Researcher: How does a small protein grip a helical surface where greasy side chains sit among arginines? That is the problem posed by our target, a GAF domain-containing protein from Variovorax, and we start with a 72-residue minibinder.

Target: MPAFDHVEWSERIAAVTAEAYGADGISYIERSIGGLLRIVREQIDLEVVFVGEFVEGRRVFRHVVAKDDDAIIEVGQSHELDKTVCQRIVDGRMPNVMESVARVRTQYGLPPVCEVLGAHIGVPVRFADGGLYGVLCGFSLEPRDHLCDRDVRRMEMAANAAARLIAQARGLDVDVPAEALN

Starting binder: MLFKNLKKYLKKNGVSDEDIKDIEKKIKKALEGNGDDVLPIVFAVLVELPGPDESAKIFTEFERELYKYLNQ

Predicted starting complex, target first:
Amino acid sequence: MPAFDHVEWSERIAAVTAEAYGADGISYIERSIGGLLRIVREQIDLEVVFVGEFVEGRRVFRHVVAKDDDAIIEVGQSHELDKTVCQRIVDGRMPNVMESVARVRTQYGLPPVCEVLGAHIGVPVRFADGGLYGVLCGFSLEPRDHLCDRDVRRMEMAANAAARLIAQARGLDVDVPAEALN
Amino acid sequence: MLFKNLKKYLKKNGVSDEDIKDIEKKIKKALEGNGDDVLPIVFAVLVELPGPDESAKIFTEFERELYKYLNQ
Repeated sequence: MPAFDHVEWSERIAAVTAEAYGADGISYIERSIGGLLRIVREQIDLEVVFVGEFVEGRRVFRHVVAKDDDAIIEVGQSHELDKTVCQRIVDGRMPNVMESVARVRTQYGLPPVCEVLGAHIGVPVRFADGGLYGVLCGFSLEPRDHLCDRDVRRMEMAANAAARLIAQARGLDVDVPAEALN
Repeated sequence: MLFKNLKKYLKKNGVSDEDIKDIEKKIKKALEGNGDDVLPIVFAVLVELPGPDESAKIFTEFERELYKYLNQ
């Protein structure tokens, strides 16, 4: 059987398009990243998906998509980088997928505020030259056991696209093989 | 060029000619605007297919061609 269902595909595209209708003043970059994150959130079935930038020792939430209007986190909020799950994923201390952060918080030296975190999945957001921008992560407040390597790969696809969009917004070279642009 | 590799990949994975035409129509419509929805549309399609490594390669190639298309 083909893996593609016309009805399901059309519904997902309609959801992305409907968001674009309500997005007055939102830049191409924000709308594109927002659309990618909505698809990721639906695919991994978690409450929140976000892109965070690592800036001057902090993780700053730059793009957030939530299942409900209560995202728990807000764009512009930041936390000390060395106290985040995000840094531990990027530096290899924690795996990409955790069924429950709360369950393992103490063994990874995470602060008490992380006790609210259930499932967590994350991948780095890297520019084409390998420079680290930050992270693309998803989380829920409840444990989840359905996340797998395929979900990590889907998030990596979105993270690579987000990095290129961010580089474009900054006027940077969006592609390490520059000949592909010229 | 922009649609050629994507179309070939979709056919390889059993997507009907009718659905491929519909996908291309939606992408072309998005391109008539400012292109905001193009990457999300292609991503939404590719995440439904088996073979995440090949889908990621196709997505990256499409991103590069789209960038060239939007900046000409």

Modeller: It has to cover the hydrocarbon while accommodating the charges nearby. All structures here are computed, and each swap's effect is inferred from a model's assessment of the interface, not measured. We compare each design with the template, the best so far.

Researcher: Binder Phe43 nestles among target Leu36, Ile39, Val40, Met157 and Ala158. What does F43V do?

Modeller: Predicted affinity falls sharply. Valine loses target Ile39 and Val40, and the binder shifts position. It is probably too small to span this hydrophobic patch.

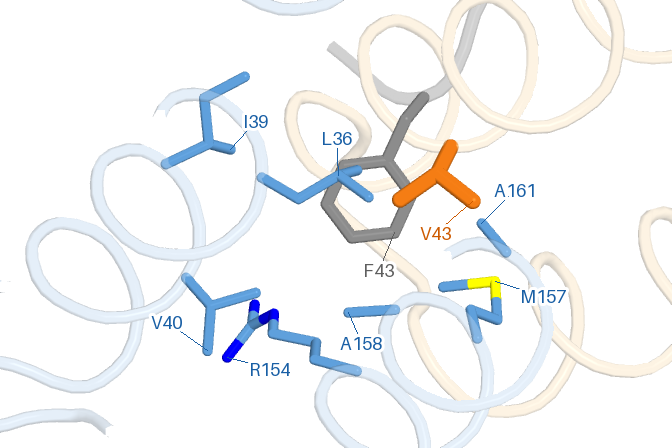
F43V near target Leu36, Ile39, Val40 and Met157, with the old side chain gray, the new one orange and target residues blue. The close-ups each come from a single predicted structure, whose polar contacts are dashed; the description keeps to bonds found in a majority of the models.

Researcher: Binder Asp53 forms a salt bridge with target Arg153. What about D53E?

Modeller: The prediction hardly moves. The longer glutamate only grazes Arg153, so that exact pairing seems dispensable.

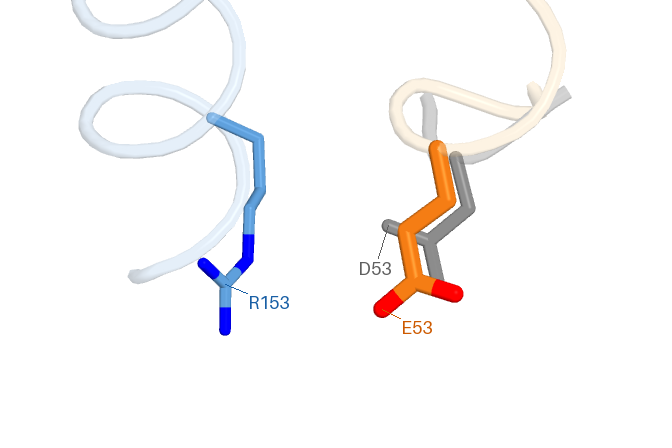
D53E beside target Arg153.

Researcher: D36E lengthens another acid. Binder Asp36 lies against target Tyr28, forms a salt bridge with Arg31 and hydrogen-bonds through its backbone to Ser32.

Modeller: Predicted affinity is about level. Glutamate keeps all those interactions, so this loop apparently has room for the extra carbon.

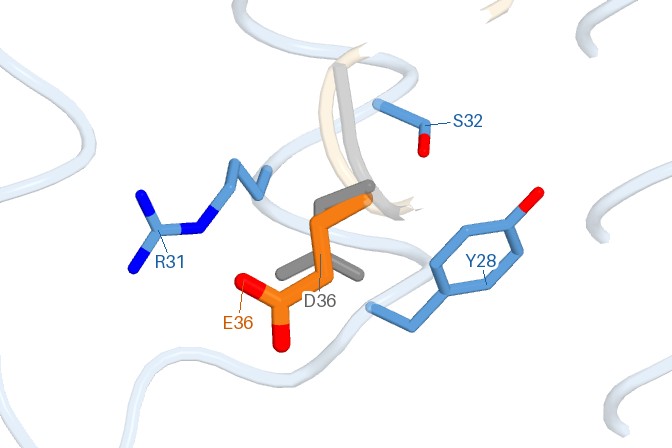
D36E with target Tyr28, Arg31 and Ser32.

Researcher: And L49K/P50L? Binder Leu49 makes a backbone hydrogen bond to target Arg150, while its neighbor Pro50 brushes target Ala3 and Arg150.

Modeller: That design is far less likely to bind, by the model, which cannot place it with confidence. Adding positive charge near an arginine could be costly, as could losing proline's restraint on the loop, but the swaps cannot be separated.

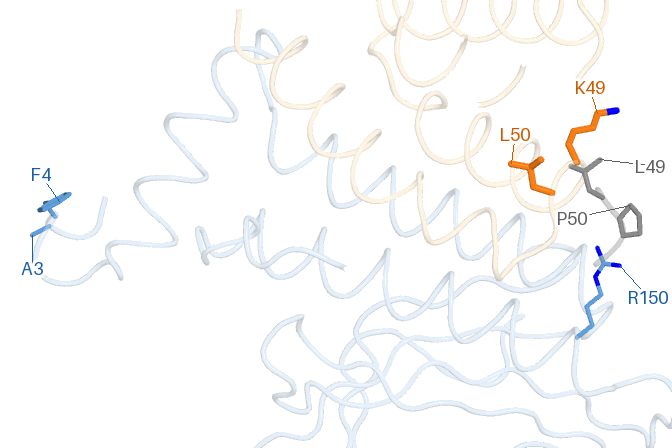
L49K/P50L near target Ala3, Phe4 and Arg150.

Researcher: Binder Pro52, early in the fourth helix, rests on target Arg153. How does P52L fare?

Modeller: Predicted affinity rises greatly, and this becomes the template. Leucine lies against target Arg150 and Arg154, while binder Val47 gains contact with target Met157 and a backbone hydrogen bond to Arg150. Arginine has a hydrocarbon stem beneath its charged tip, and leucine plausibly covers those stems better than proline can.

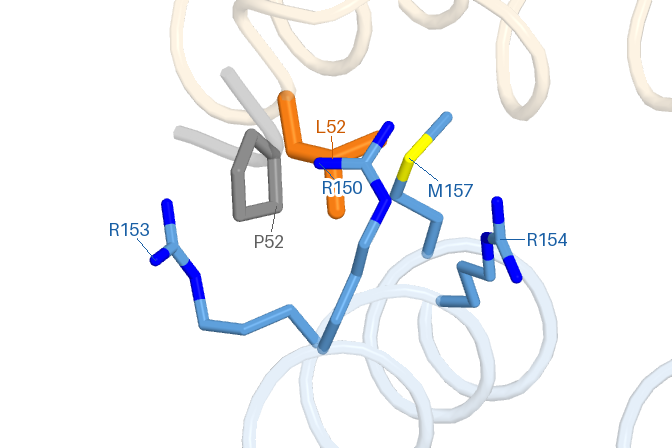
P52L among target Arg150, Arg153, Arg154 and Met157.

Researcher: E18K reverses a charge in the binder's second helix, where Glu18 has no lasting contact with the target.

Modeller: It makes no real difference to the prediction. Lysine finds no steady partner either, presumably because the position lies outside the interface.

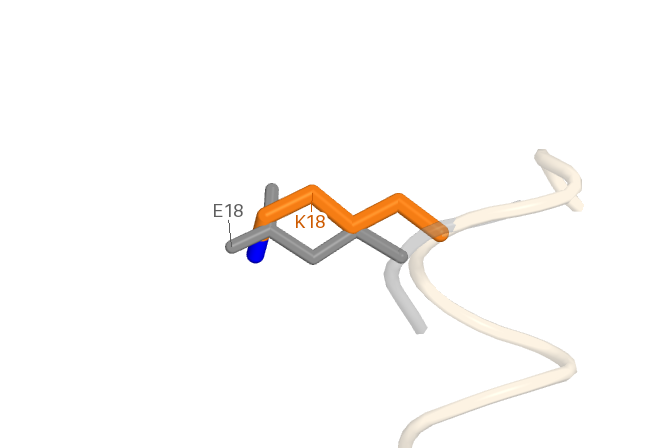
E18K, with no target residue near enough to draw.

Researcher: What about F43E, putting an acid where the binder's ring covers the patch around target Leu36 and Met157?

Modeller: It comes out far behind in the prediction. Glutamate touches target Leu36 and Ile39 but loses Val40, Met157 and Ala158. Like valine, it covers less of the patch, and it probably also pays for bringing a charge out of water.

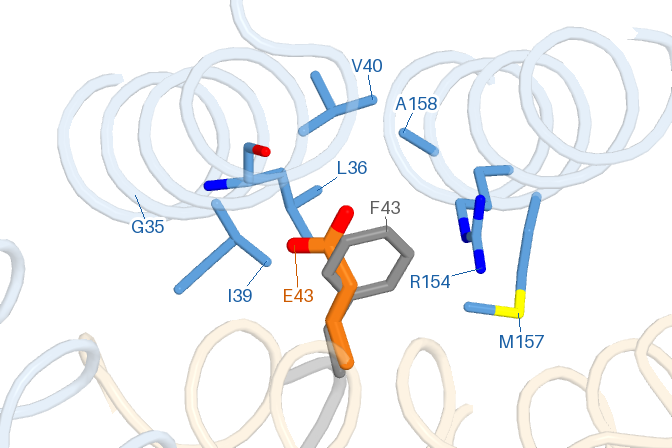
F43E facing target Leu36, Ile39, Val40, Met157 and Ala158.

Researcher: Binder Val47 touches target Gln43, Arg154 and Met157, with backbone hydrogen bonds to Arg150 and Arg154. Does V47W change anything?

Modeller: Predicted affinity stays much the same. Tryptophan reaches target Val40 and Ile44 but gives up Met157 and the bond to Arg150, and binder Leu52 loses target Arg154. The gains and losses may cancel.

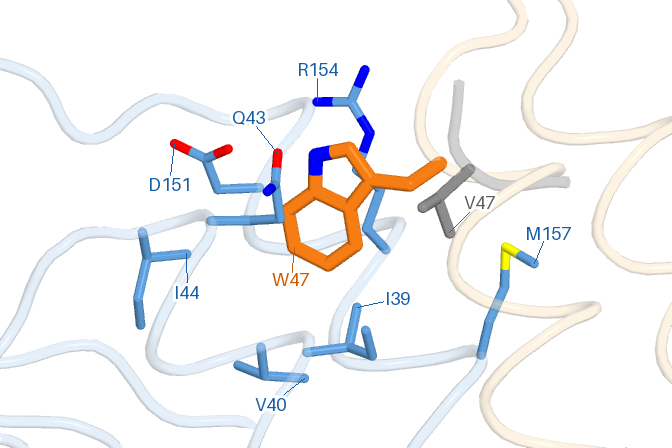
V47W near target Val40, Gln43, Ile44, Arg154 and Met157.

Researcher: N34W puts the same large ring in a binder loop, where Asn34 only skims target Tyr28 and Arg31.

Modeller: The prediction is essentially unchanged. Tryptophan settles against Arg31, a reasonable partner for an aromatic ring, but contact at this edge seems to add little.

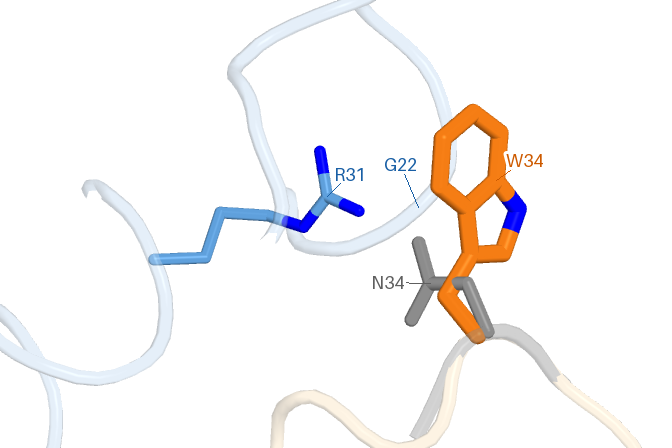
N34W near target Gly22 and Arg31.

Researcher: Binder Leu39, in the third helix, leans on target Leu165. What happens with L39G?

Modeller: That swap is expected to hurt. Glycine loses Leu165 and scarcely reaches target Leu36. The likely costs are a missing hydrophobic contact and a floppier helix.

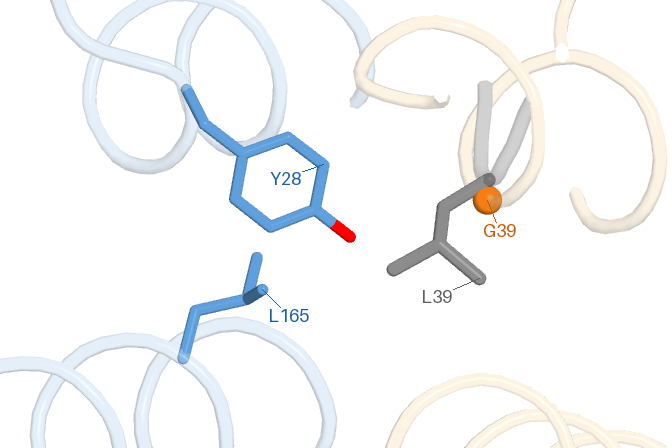
L39G near target Tyr28 and Leu165.

Researcher: And L52S, where the template's leucine lies along target Arg150 and Arg154?

Modeller: Predicted affinity is lower. Serine contacts target Arg153 instead, as proline does, and binder Val47 loses target Met157. That supports the idea that this position benefits from a longer nonpolar side chain.

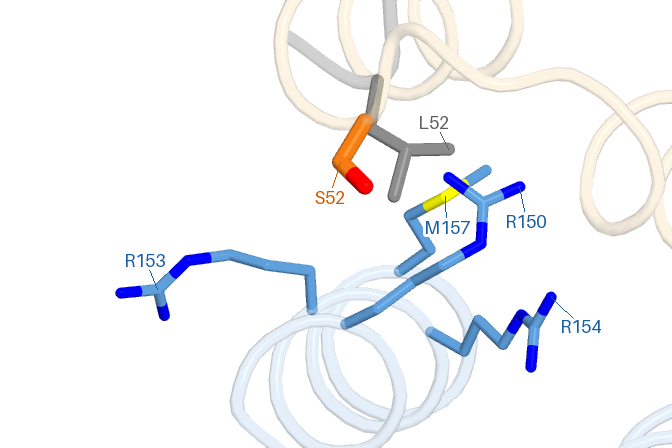
L52S among target Arg150, Arg153, Arg154 and Met157.

Researcher: In the template, binder Leu49 touches target Phe4 and keeps its backbone bond to Arg150. What does L49N do?

Modeller: By the model, it is less likely to bind. Asparagine retains both interactions, so the local contacts don't explain the drop. A polar amide may suit Phe4 less well, and nearby, binder Leu52 slips off target Arg154.

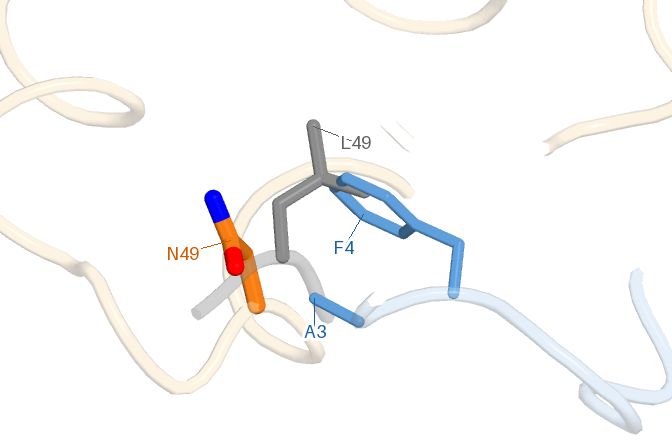
L49N beside target Ala3 and Phe4.

Researcher: E63Q removes a charge. Binder Glu63 sits against target Ala161 and forms a salt bridge with Arg164.

Modeller: This design comes out ahead in the prediction and is the new template. Glutamine lies against both residues and hydrogen-bonds to the backbone of Ala161. Its amide can donate to a carbonyl, which a charged carboxylate cannot, and it is probably cheaper to shield from water.

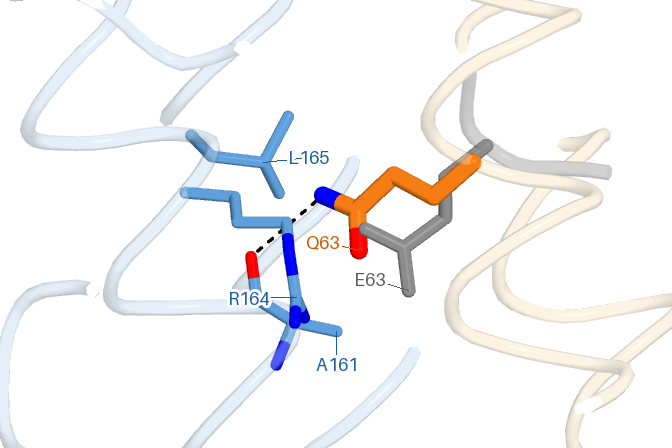
E63Q with target Ala161, Arg164 and Leu165.

Researcher: How does V47W behave on this template? Binder Val47 still touches target Gln43, Arg154 and Met157, with a backbone bond to Arg154.

Modeller: Again, predicted affinity holds steady. The ring adds target Ile39, Val40 and Ile44 but drops Met157, and binder Leu52 once more loses target Arg154. The bulk seems to fit without paying off.

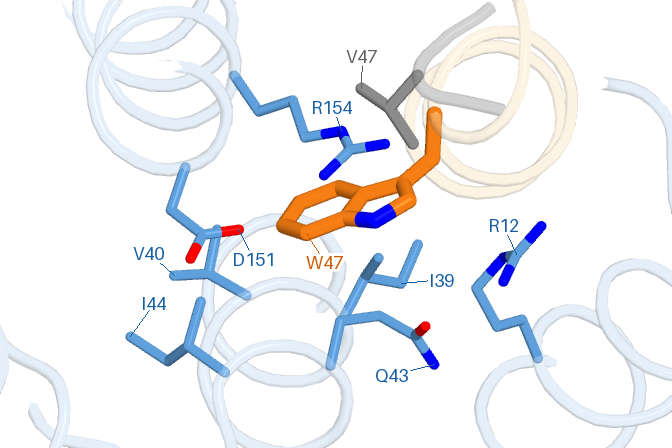
V47W near target Ile39, Val40, Gln43, Ile44 and Arg154.

Researcher: Consider F43N/L66F. Binder Phe43 fills the hydrophobic patch around target Leu36 and Met157, while binder Leu66 has only glancing contact with target Tyr28.

Modeller: Predicted affinity falls steeply. The binder moves, and neither new residue holds a steady contact. Losing the ring at 43 is a plausible cause, given the valine and glutamate results, though L66F may contribute.

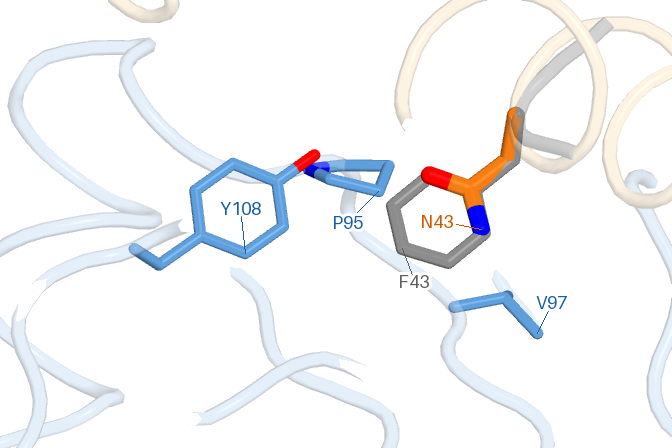
F43N, with the old binder laid onto the new pose, near target Pro95, Val97 and Tyr108.

Researcher: What about D36S/F59L? Binder Asp36 has its salt bridge to target Arg31 and its contacts with Tyr28 and Ser32, and binder Phe59 covers target Met157 and Ala161.

Modeller: The pair is expected to help, and the template now carries both. Serine hydrogen-bonds to Arg31 and keeps the Tyr28 and Ser32 contacts, while leucine retains only Met157. Elsewhere, binder Val15 and Asp19 come against target Trp9. Smaller side chains may let the binder seat better, but neither swap can be credited alone.

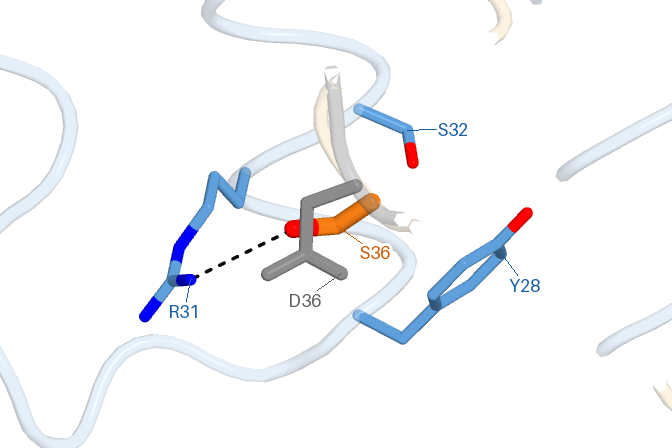
D36S with target Tyr28, Arg31 and Ser32.

Researcher: Now D19E/E48I. Binder Asp19 touches and hydrogen-bonds to target Trp9, while binder Glu48 lies against Trp9 and forms a salt bridge with target Arg12.

Modeller: The design is on a par with the template in the prediction. Glu19 preserves the hydrogen bond, and Ile48 touches both Trp9 and Arg12 without the salt bridge. Nonpolar contact may stand in for the charge pair, though the swaps could also offset each other.

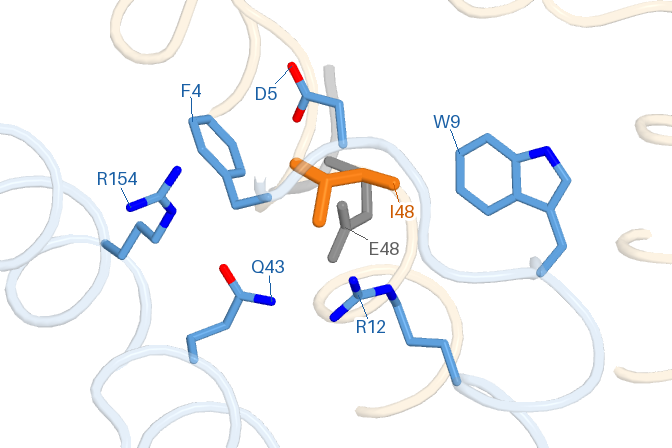
E48I near target Phe4, Trp9, Arg12 and Gln43.

Researcher: And K26R/G35P? Binder Lys26 rests against target Ile13, and binder Gly35, in a loop, is just within reach of target Tyr28.

Modeller: Predicted affinity shows no clear change. Arginine keeps Ile13 and adds target Ser10, while proline stays as marginal as glycine. The longer side chain and stiffer loop appear tolerated together.

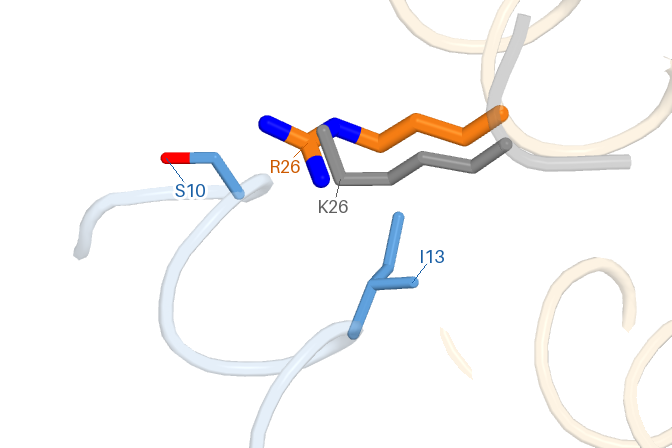
K26R beside target Ser10 and Ile13.

Researcher: Which design is best overall?

Modeller: The one carrying D36S, P52L, F59L and E63Q. Its predicted affinity is far above the starting binder's, and the model is confident of its interface.

Final binder: MLFKNLKKYLKKNGVSDEDIKDIEKKIKKALEGNGSDVLPIVFAVLVELPGLDESAKILTEFQRELYKYLNQ

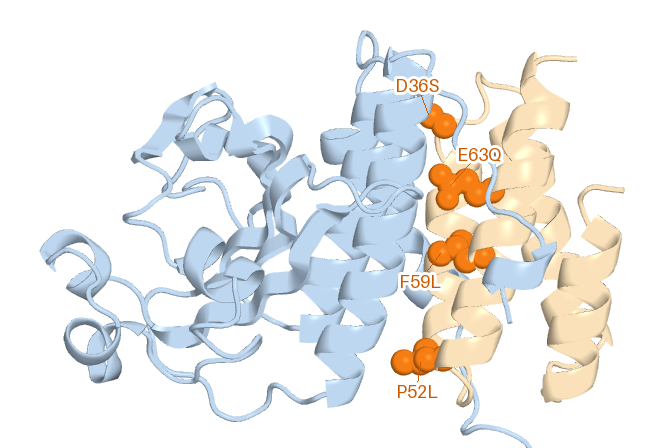
The whole final complex, with the target pale blue, the binder pale orange and side chains that differ from the start as orange spheres.

Researcher: So what does this target want from a binder?

Modeller: The predictions favor a hydrophobic center, with the large ring of binder Phe43 spanning target Leu36, Ile39, Val40, Met157 and Ala158. Around it they favor leucines: binder Leu39 against target Leu165, Leu49 beside target Phe4, and Leu52 along the stems of target Arg150 and Arg154.

The target's arginines do not all need acidic partners. The model prefers glutamine at binder position 63, bonding to the backbone of target Ala161, and favors Ser36 and Leu59 as a pair. Extra bulk at binder positions 34 and 47 brings no predicted gain. The changes to avoid, by the model, are a small or polar residue at binder position 43, glycine at 39, serine or proline at 52, and replacing Leu49 with a polar residue, alone or alongside a change to Pro50.